Student: The target is a bacterial PAS domain-containing protein, or possibly one domain of it, and the binder is an 89-residue minibinder.

Target sequence: MEYTRPGPGFPMPSAAPRSADENLAGTFYRRLLQWVSDFDQSLDEEHEVGVRCVTSGQTMAFHLSTISYCNPALLRFVGVTNAGEPVELIQHISQINLILVKLRRRDPGQPKSAVGSGSCW

Starting binder: MIKFYAYINVEVRDGEVAGIGVEPPSDDAEKIEKLYERNKDYKNDYYEVVSAEIVEGEVESIDEAWDKAEKRAKEMAEEERKELEKAAQ

Structure prediction before any mutation:
């Protein structure tokens, strides 16, 4: 039998903030996106950010289009291969092991886009 | 208090809001202005940017800047949803 507390609603979580636990992926995403954005902005206009996942055994980098997250603990890296095929890499925040790499632009005639997309599914 | 700037946008796909974009807030106004000019009209095979804005303000932490930018982006997205609903009548 589960307890429910009376009153104007549930009490706030204890000293370990529930909001931080409930938004772990979002919090991680904010820090990660800052680093990725800084990396991408250090590149010239002929290059763009790619991602290689070391723990998957994947040796080929893909061109990173955007990063999103799903609370509490999932990140999604979306992009394309050099051949233009879609890729989505989903990782738990406790197991992230990625290499950011400098790749030559796939479409040098188009403006270089920003990477951020803060949607939560 | 920390001064910040943030690029935000609303993205659509197939006549519906597909999401919001928020780039990391920064105290470097020129950096954010470059992001805005480069991205405000961006379109690819998956989405098109239909609204873009630079959010600015003063905050006590970087997380507050994120909260403010995300809040404004969600408001813009709701405004865009209402416009799309009117166009569909």

Where does the binder sit?

Tutor: It lies against a target helix running through R30, L33, S37 and Q41, and along a target loop from about K112 to G118. All structures and outcomes here come from a prediction model, so real binding may differ.

Student: Each variant builds on the current lead, initially the starting design. What happens with K to Y at position 31? That lysine, in the binder's first helix, rests against target Q41.

Tutor: Predicted affinity is higher, and this becomes the current lead. The pose shifts, with Y31 still against Q41 and now hydrogen bonding to target S37. Tyrosine probably suits this polar helix face by offering both a packing surface and a hydroxyl.

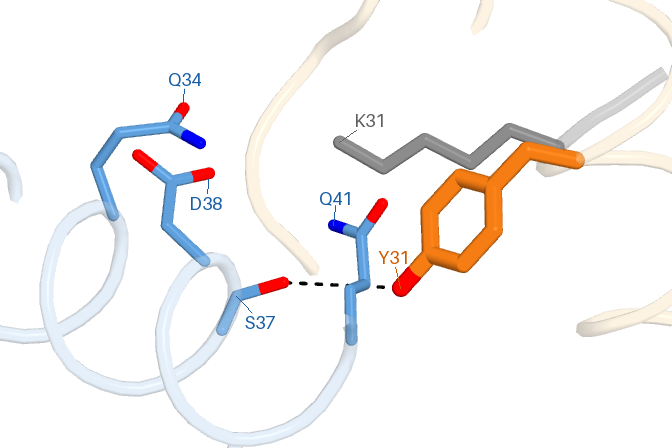
K to Y at binder position 31 near target Q34, S37, D38 and Q41, with the old side chain gray, the new one orange and target residues blue. Throughout, dashed lines are the polar contacts of just the one model drawn; only those that persist from model to model count as bonds in the text.

Student: And Y to R at position 42? This binder loop tyrosine leans on target S113.

Tutor: The variant is predicted to bind more tightly and takes over as the current lead. R42 keeps that contact and hydrogen bonds to the backbone of target P111 and K112. Arginine's long reach and hydrogen bond donors are a plausible match for exposed backbone carbonyls.

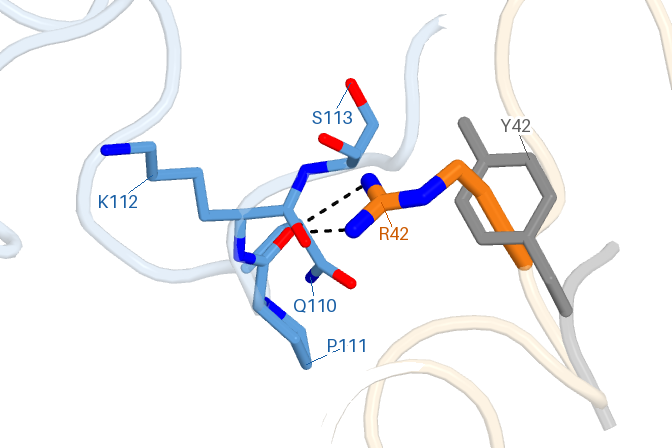
Y to R at binder position 42, beside target Q110, P111, K112 and S113.

Student: What about Y to M at position 31? In the current lead, the tyrosine packs against target Q41 and hydrogen bonds to both it and S37.

Tutor: It ranks worse, so tyrosine stays. Methionine still meets Q41 but makes no hydrogen bonds there, which suggests that packing is only part of the job.

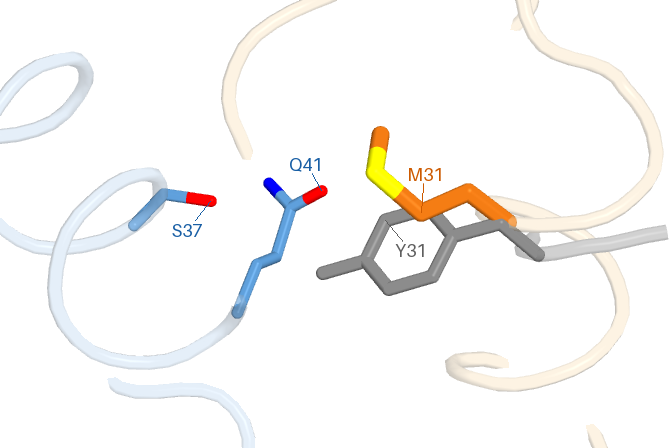
Y to M at binder position 31, with target S37 and Q41.

Student: How does E to R at position 23 fare? This binder loop glutamate sits against target A114 and hydrogen bonds to the backbone of V115 and G116.

Tutor: The variant is far less likely to bind, by the model, and is dropped. No reliable pose emerges, so its contacts are unknown. Glutamate can accept hydrogen bonds from backbone NH groups, and a bulkier, positive donor presumably cannot fill that role.

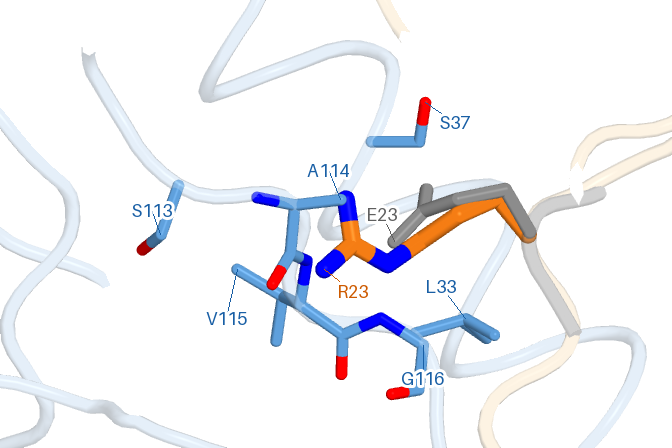
E to R at binder position 23, laid onto the earlier design's pose, with target L33, S37 and S113 through G116.

Student: Take Y to F at position 31, where the tyrosine hydrogen bonds to target S37 and Q41.

Tutor: Predicted affinity is lower, and the current lead stands. F31 packs against Q41 without those bonds, and binder R42 also loses its bond to target P111. Since only the hydroxyl is removed, that group looks like the source of tyrosine's advantage over phenylalanine.

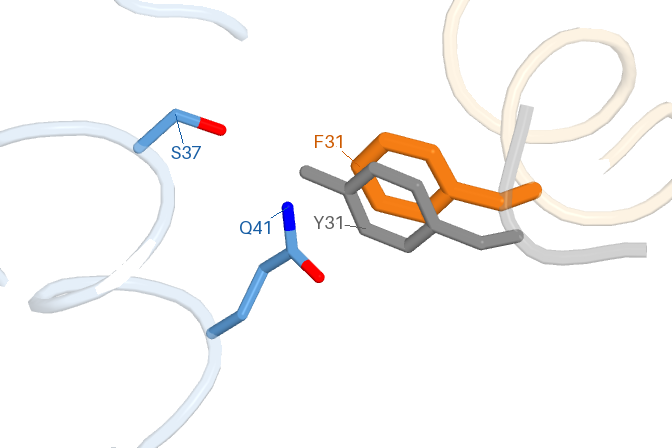
Y to F at binder position 31, with target S37 and Q41.

Student: What does R to V at position 42 do? The arginine bonds to the backbone of target P111 and K112 and lies against S113.

Tutor: This is expected to be a weaker binder, so arginine remains. Valine has no lasting contact with the target. It is probably too short to reach the loop, and its side chain cannot hydrogen bond.

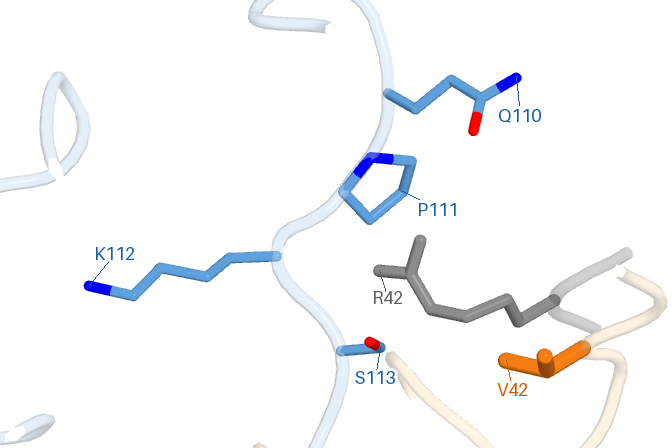
R to V at binder position 42, beside target Q110 through S113.

Student: Suppose these binder loop swaps come together: P to F at position 24, K to E at position 40, and R to F at position 42. P24 nestles against target L33, Q34 and S37, K40 has no consistent contact, and R42 holds the P111 to S113 stretch.

Tutor: The combination ranks far worse, and none of it is kept. The model cannot place the binder with confidence. Phenylalanine might crowd the proline's spot, and the arginine's hydrogen bond donors are gone, but the blame cannot be assigned to any one swap.

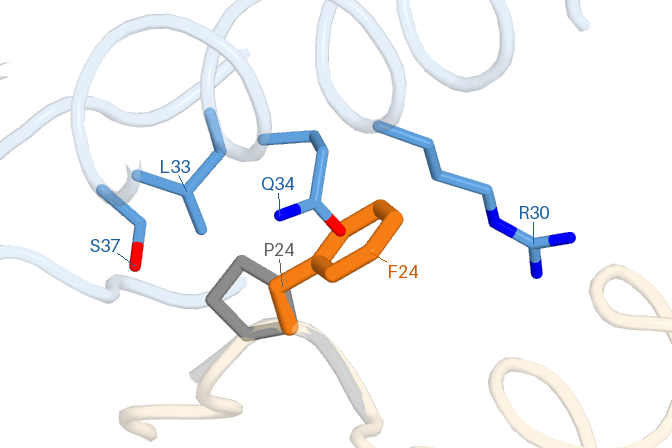
P to F at binder position 24, laid onto the earlier design's pose, with target R30, L33, Q34 and S37.

Student: And D to L at position 67? That aspartate, in the binder's second helix, forms a salt bridge with target R30.

Tutor: The variant is predicted to bind more weakly and is set aside. Leucine only grazes R30. Binder D63 also loses its bridge to R30, binder W66 its packing on target Y29, and binder I20 its backbone bond to target G118. The negative charge seems to help seat this helix against the arginine.

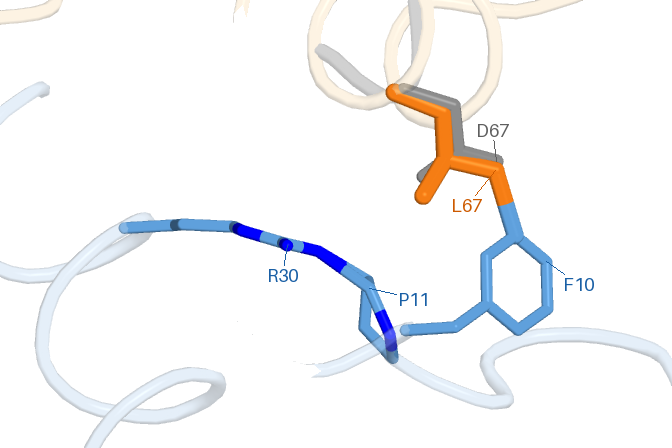
D to L at binder position 67, with the old binder laid onto the new pose, near target F10, P11 and R30.

Student: Consider E to Q at position 11, I to V at position 20, and Y to F at position 46, all at once. On the binder's first strand, E11 has no steady partner. On its second, I20 bonds backbone to backbone with target G118, while Y46, in a loop, touches target V80.

Tutor: Together they rank better, and all are carried into the current lead. Q11 hydrogen bonds to target S117, and V20 keeps the G118 bond. F46 packs against target S65, V78, G79 and V80, while binder Y47 gains contact with target T66. That largely nonpolar patch may welcome a ring without a hydroxyl, though no swap can claim the gain alone.

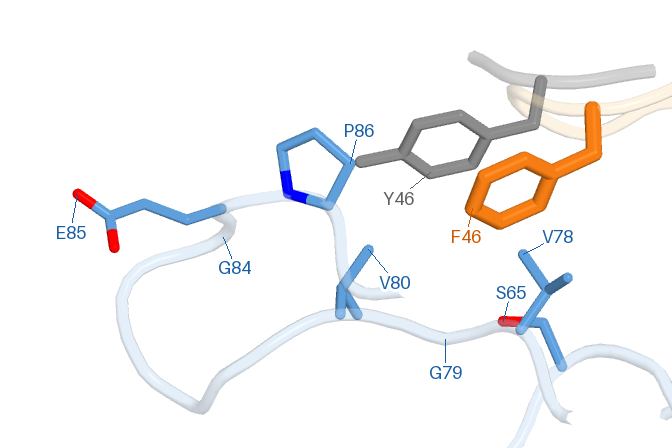
Y to F at binder position 46, with target S65, V78, G79, V80, G84, E85 and P86.

Student: What about V to L at position 20, where the valine's backbone pairs with target G118?

Tutor: Predicted affinity is about the same, and the current lead keeps valine. Leucine makes the same bond. Because the link runs through the main chain, a similar side chain probably matters little.

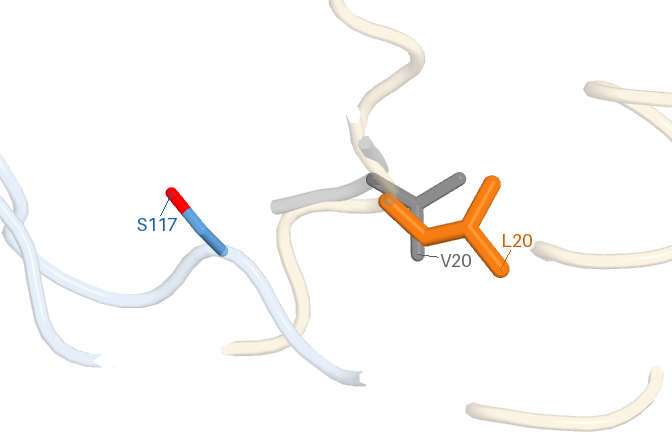
V to L at binder position 20, near target S117.

Student: How about R to E at position 42, replacing the arginine that bonds to target P111 and K112 and rests on S113?

Tutor: By the model, this variant is less likely to bind, and it goes no further. Glutamate just brushes S113. Its carboxylate cannot donate hydrogen bonds to backbone carbonyls, which likely explains the loss.

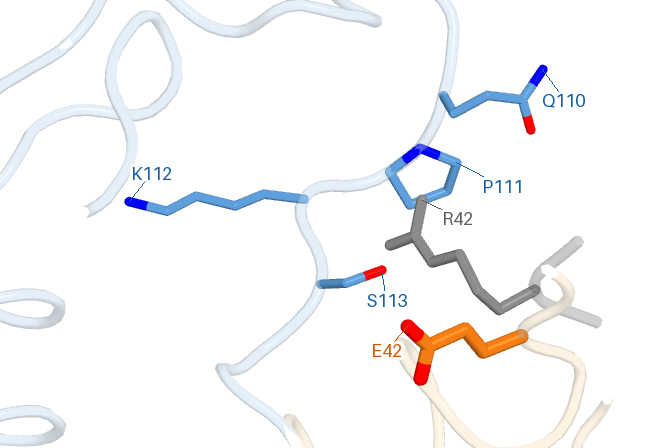
R to E at binder position 42, beside target Q110 through S113.

Student: And V to L at position 22? This valine, on the binder's second strand, makes only glancing contact with target Y29, L33 and G116.

Tutor: The variant is expected to be a stronger binder and becomes the current lead. L22 packs against Y29, and its backbone hydrogen bonds to Y29 and to the G116 backbone. Binder E70 gains a hydrogen bond to target Y69, although binder F46 loses contact with target V80, and binder D63 its bridge to target R30. The longer side chain may fill a gap and settle the strand against the target.

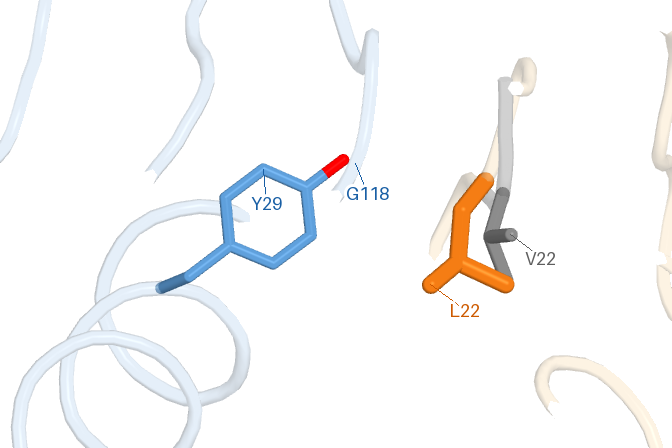
V to L at binder position 22, with target Y29 and G118.

Student: What comes of R to M at position 42? The arginine still bonds to the backbone of target P111 and K112 and touches S113.

Tutor: Predicted affinity is much lower, so R42 stays. Methionine packs against P111 and S113 without hydrogen bonding. Some contacts appear elsewhere, including binder F46 with target V80, but binder Q11 lets go of target S117, and binder L22 of target Y29. As with tyrosine at this position, touching the loop appears to be a poor substitute for bonding to its backbone.

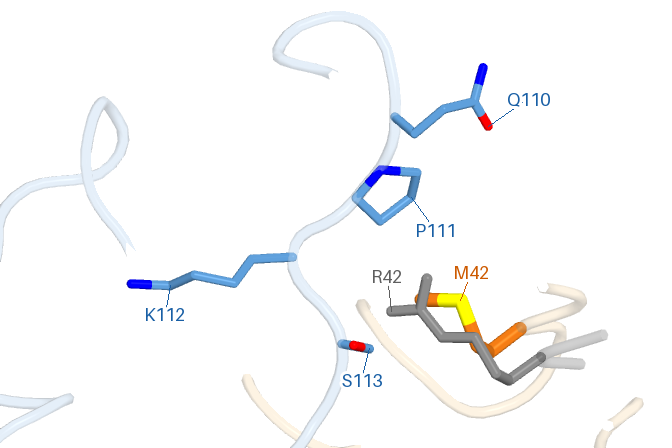
R to M at binder position 42, beside target Q110 through S113.

Student: Take E to P at position 23. The glutamate lies on target A114 and bonds to the backbone of V115 and G116.

Tutor: It is predicted to bind far more weakly and is discarded. Proline still touches A114, but those bonds vanish and the pose moves. Binder V20 and K74 now meet target W121, while binder Q11 and L22 lose target S117 and Y29, respectively. The missing carboxylate is a likely cause, and proline's rigidity may add to it.

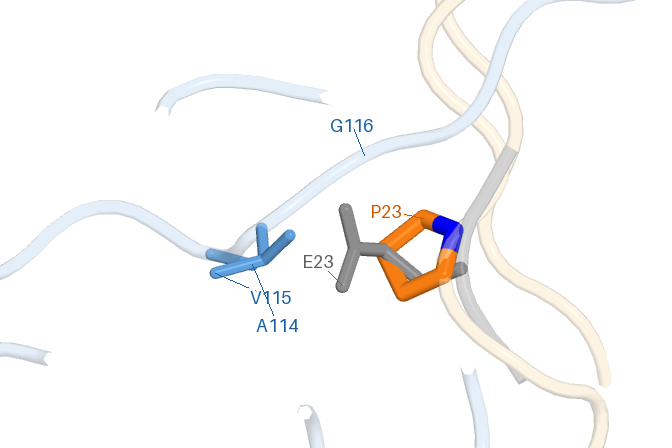
E to P at binder position 23, with the old binder laid onto the new pose, near target A114, V115 and G116.

Student: What about F to N at position 46, where the ring sits against target S65 and V78?

Tutor: That ranks far worse, leaving the current lead unchanged. Asparagine finds no stable partner. Binder W66 picks up target L33, but the links from binder Q11 and L22 to target S117 and Y29 disappear again. A small polar side chain probably cannot cover this patch as a ring does, though that does not directly explain the distant losses.

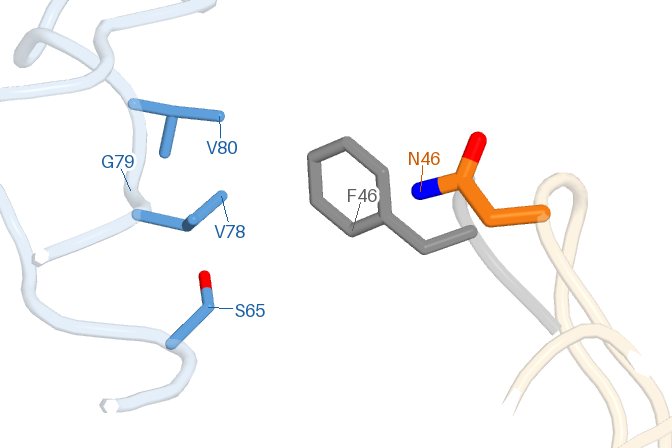
F to N at binder position 46, with target S65, V78, G79 and V80.

Student: And E to G at position 23, removing the side chain that meets target A114, V115 and G116?

Tutor: The model makes this variant much less likely to bind, so glutamate is retained. The pose shifts, and glycine scarcely reaches target S117. Binder L22 gains a backbone bond to S117 but stops packing on target Y29, and the bonds from binder Q11 and V20 are lost. Arginine, proline and glycine all lack the carboxylate, which points to that group as an anchor.

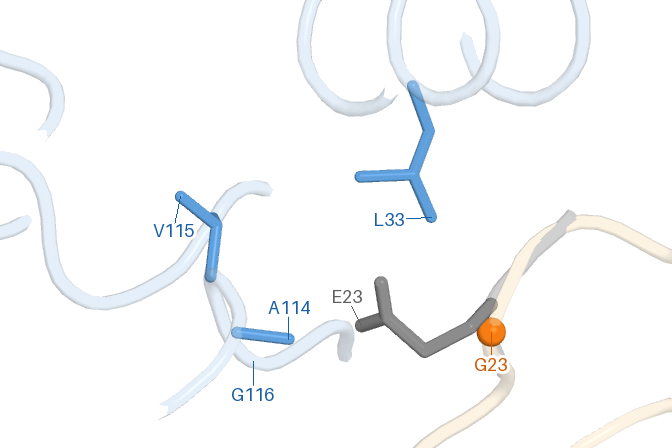
E to G at binder position 23, with target L33, A114, V115 and G116.

Student: Which design comes out best overall?

Tutor: The one completed by V to L at position 22, which also carries Q11, V20, Y31, R42 and F46. It ranks far better than the start, and its predicted interface is confident.

Final binder: MIKFYAYINVQVRDGEVAGVGLEPPSDDAEYIEKLYERNKDRKNDFYEVVSAEIVEGEVESIDEAWDKAEKRAKEMAEEERKELEKAAQ

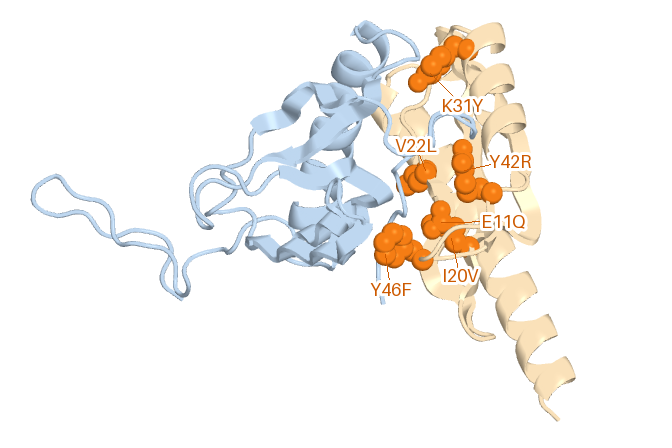
The whole final complex, with the target pale blue, the binder pale orange and side chains that differ from the start as orange spheres.

Student: So what does this target want from a binder?

Tutor: The predictions favor side chains that bond to the target loop's backbone: glutamate at binder position 23 for V115 and G116, and arginine at 42 for P111 and K112. Binder positions 20 and 22 add main-chain bonds to that loop, with valine or leucine serving at 20.

Along the target helix, they favor leucine at binder position 22 against Y29, tyrosine at 31 for S37 and Q41, and aspartate at 67 for R30. On the target's strands, an aromatic ring at binder position 46 covers S65 and V78. Binder P24 and Q11 also make contacts, but neither is tested alone.

The predictions argue against losing the carboxylate at binder position 23 or 67, the hydroxyl at 31, or the ring at 46, and against a nonpolar or acidic residue at 42.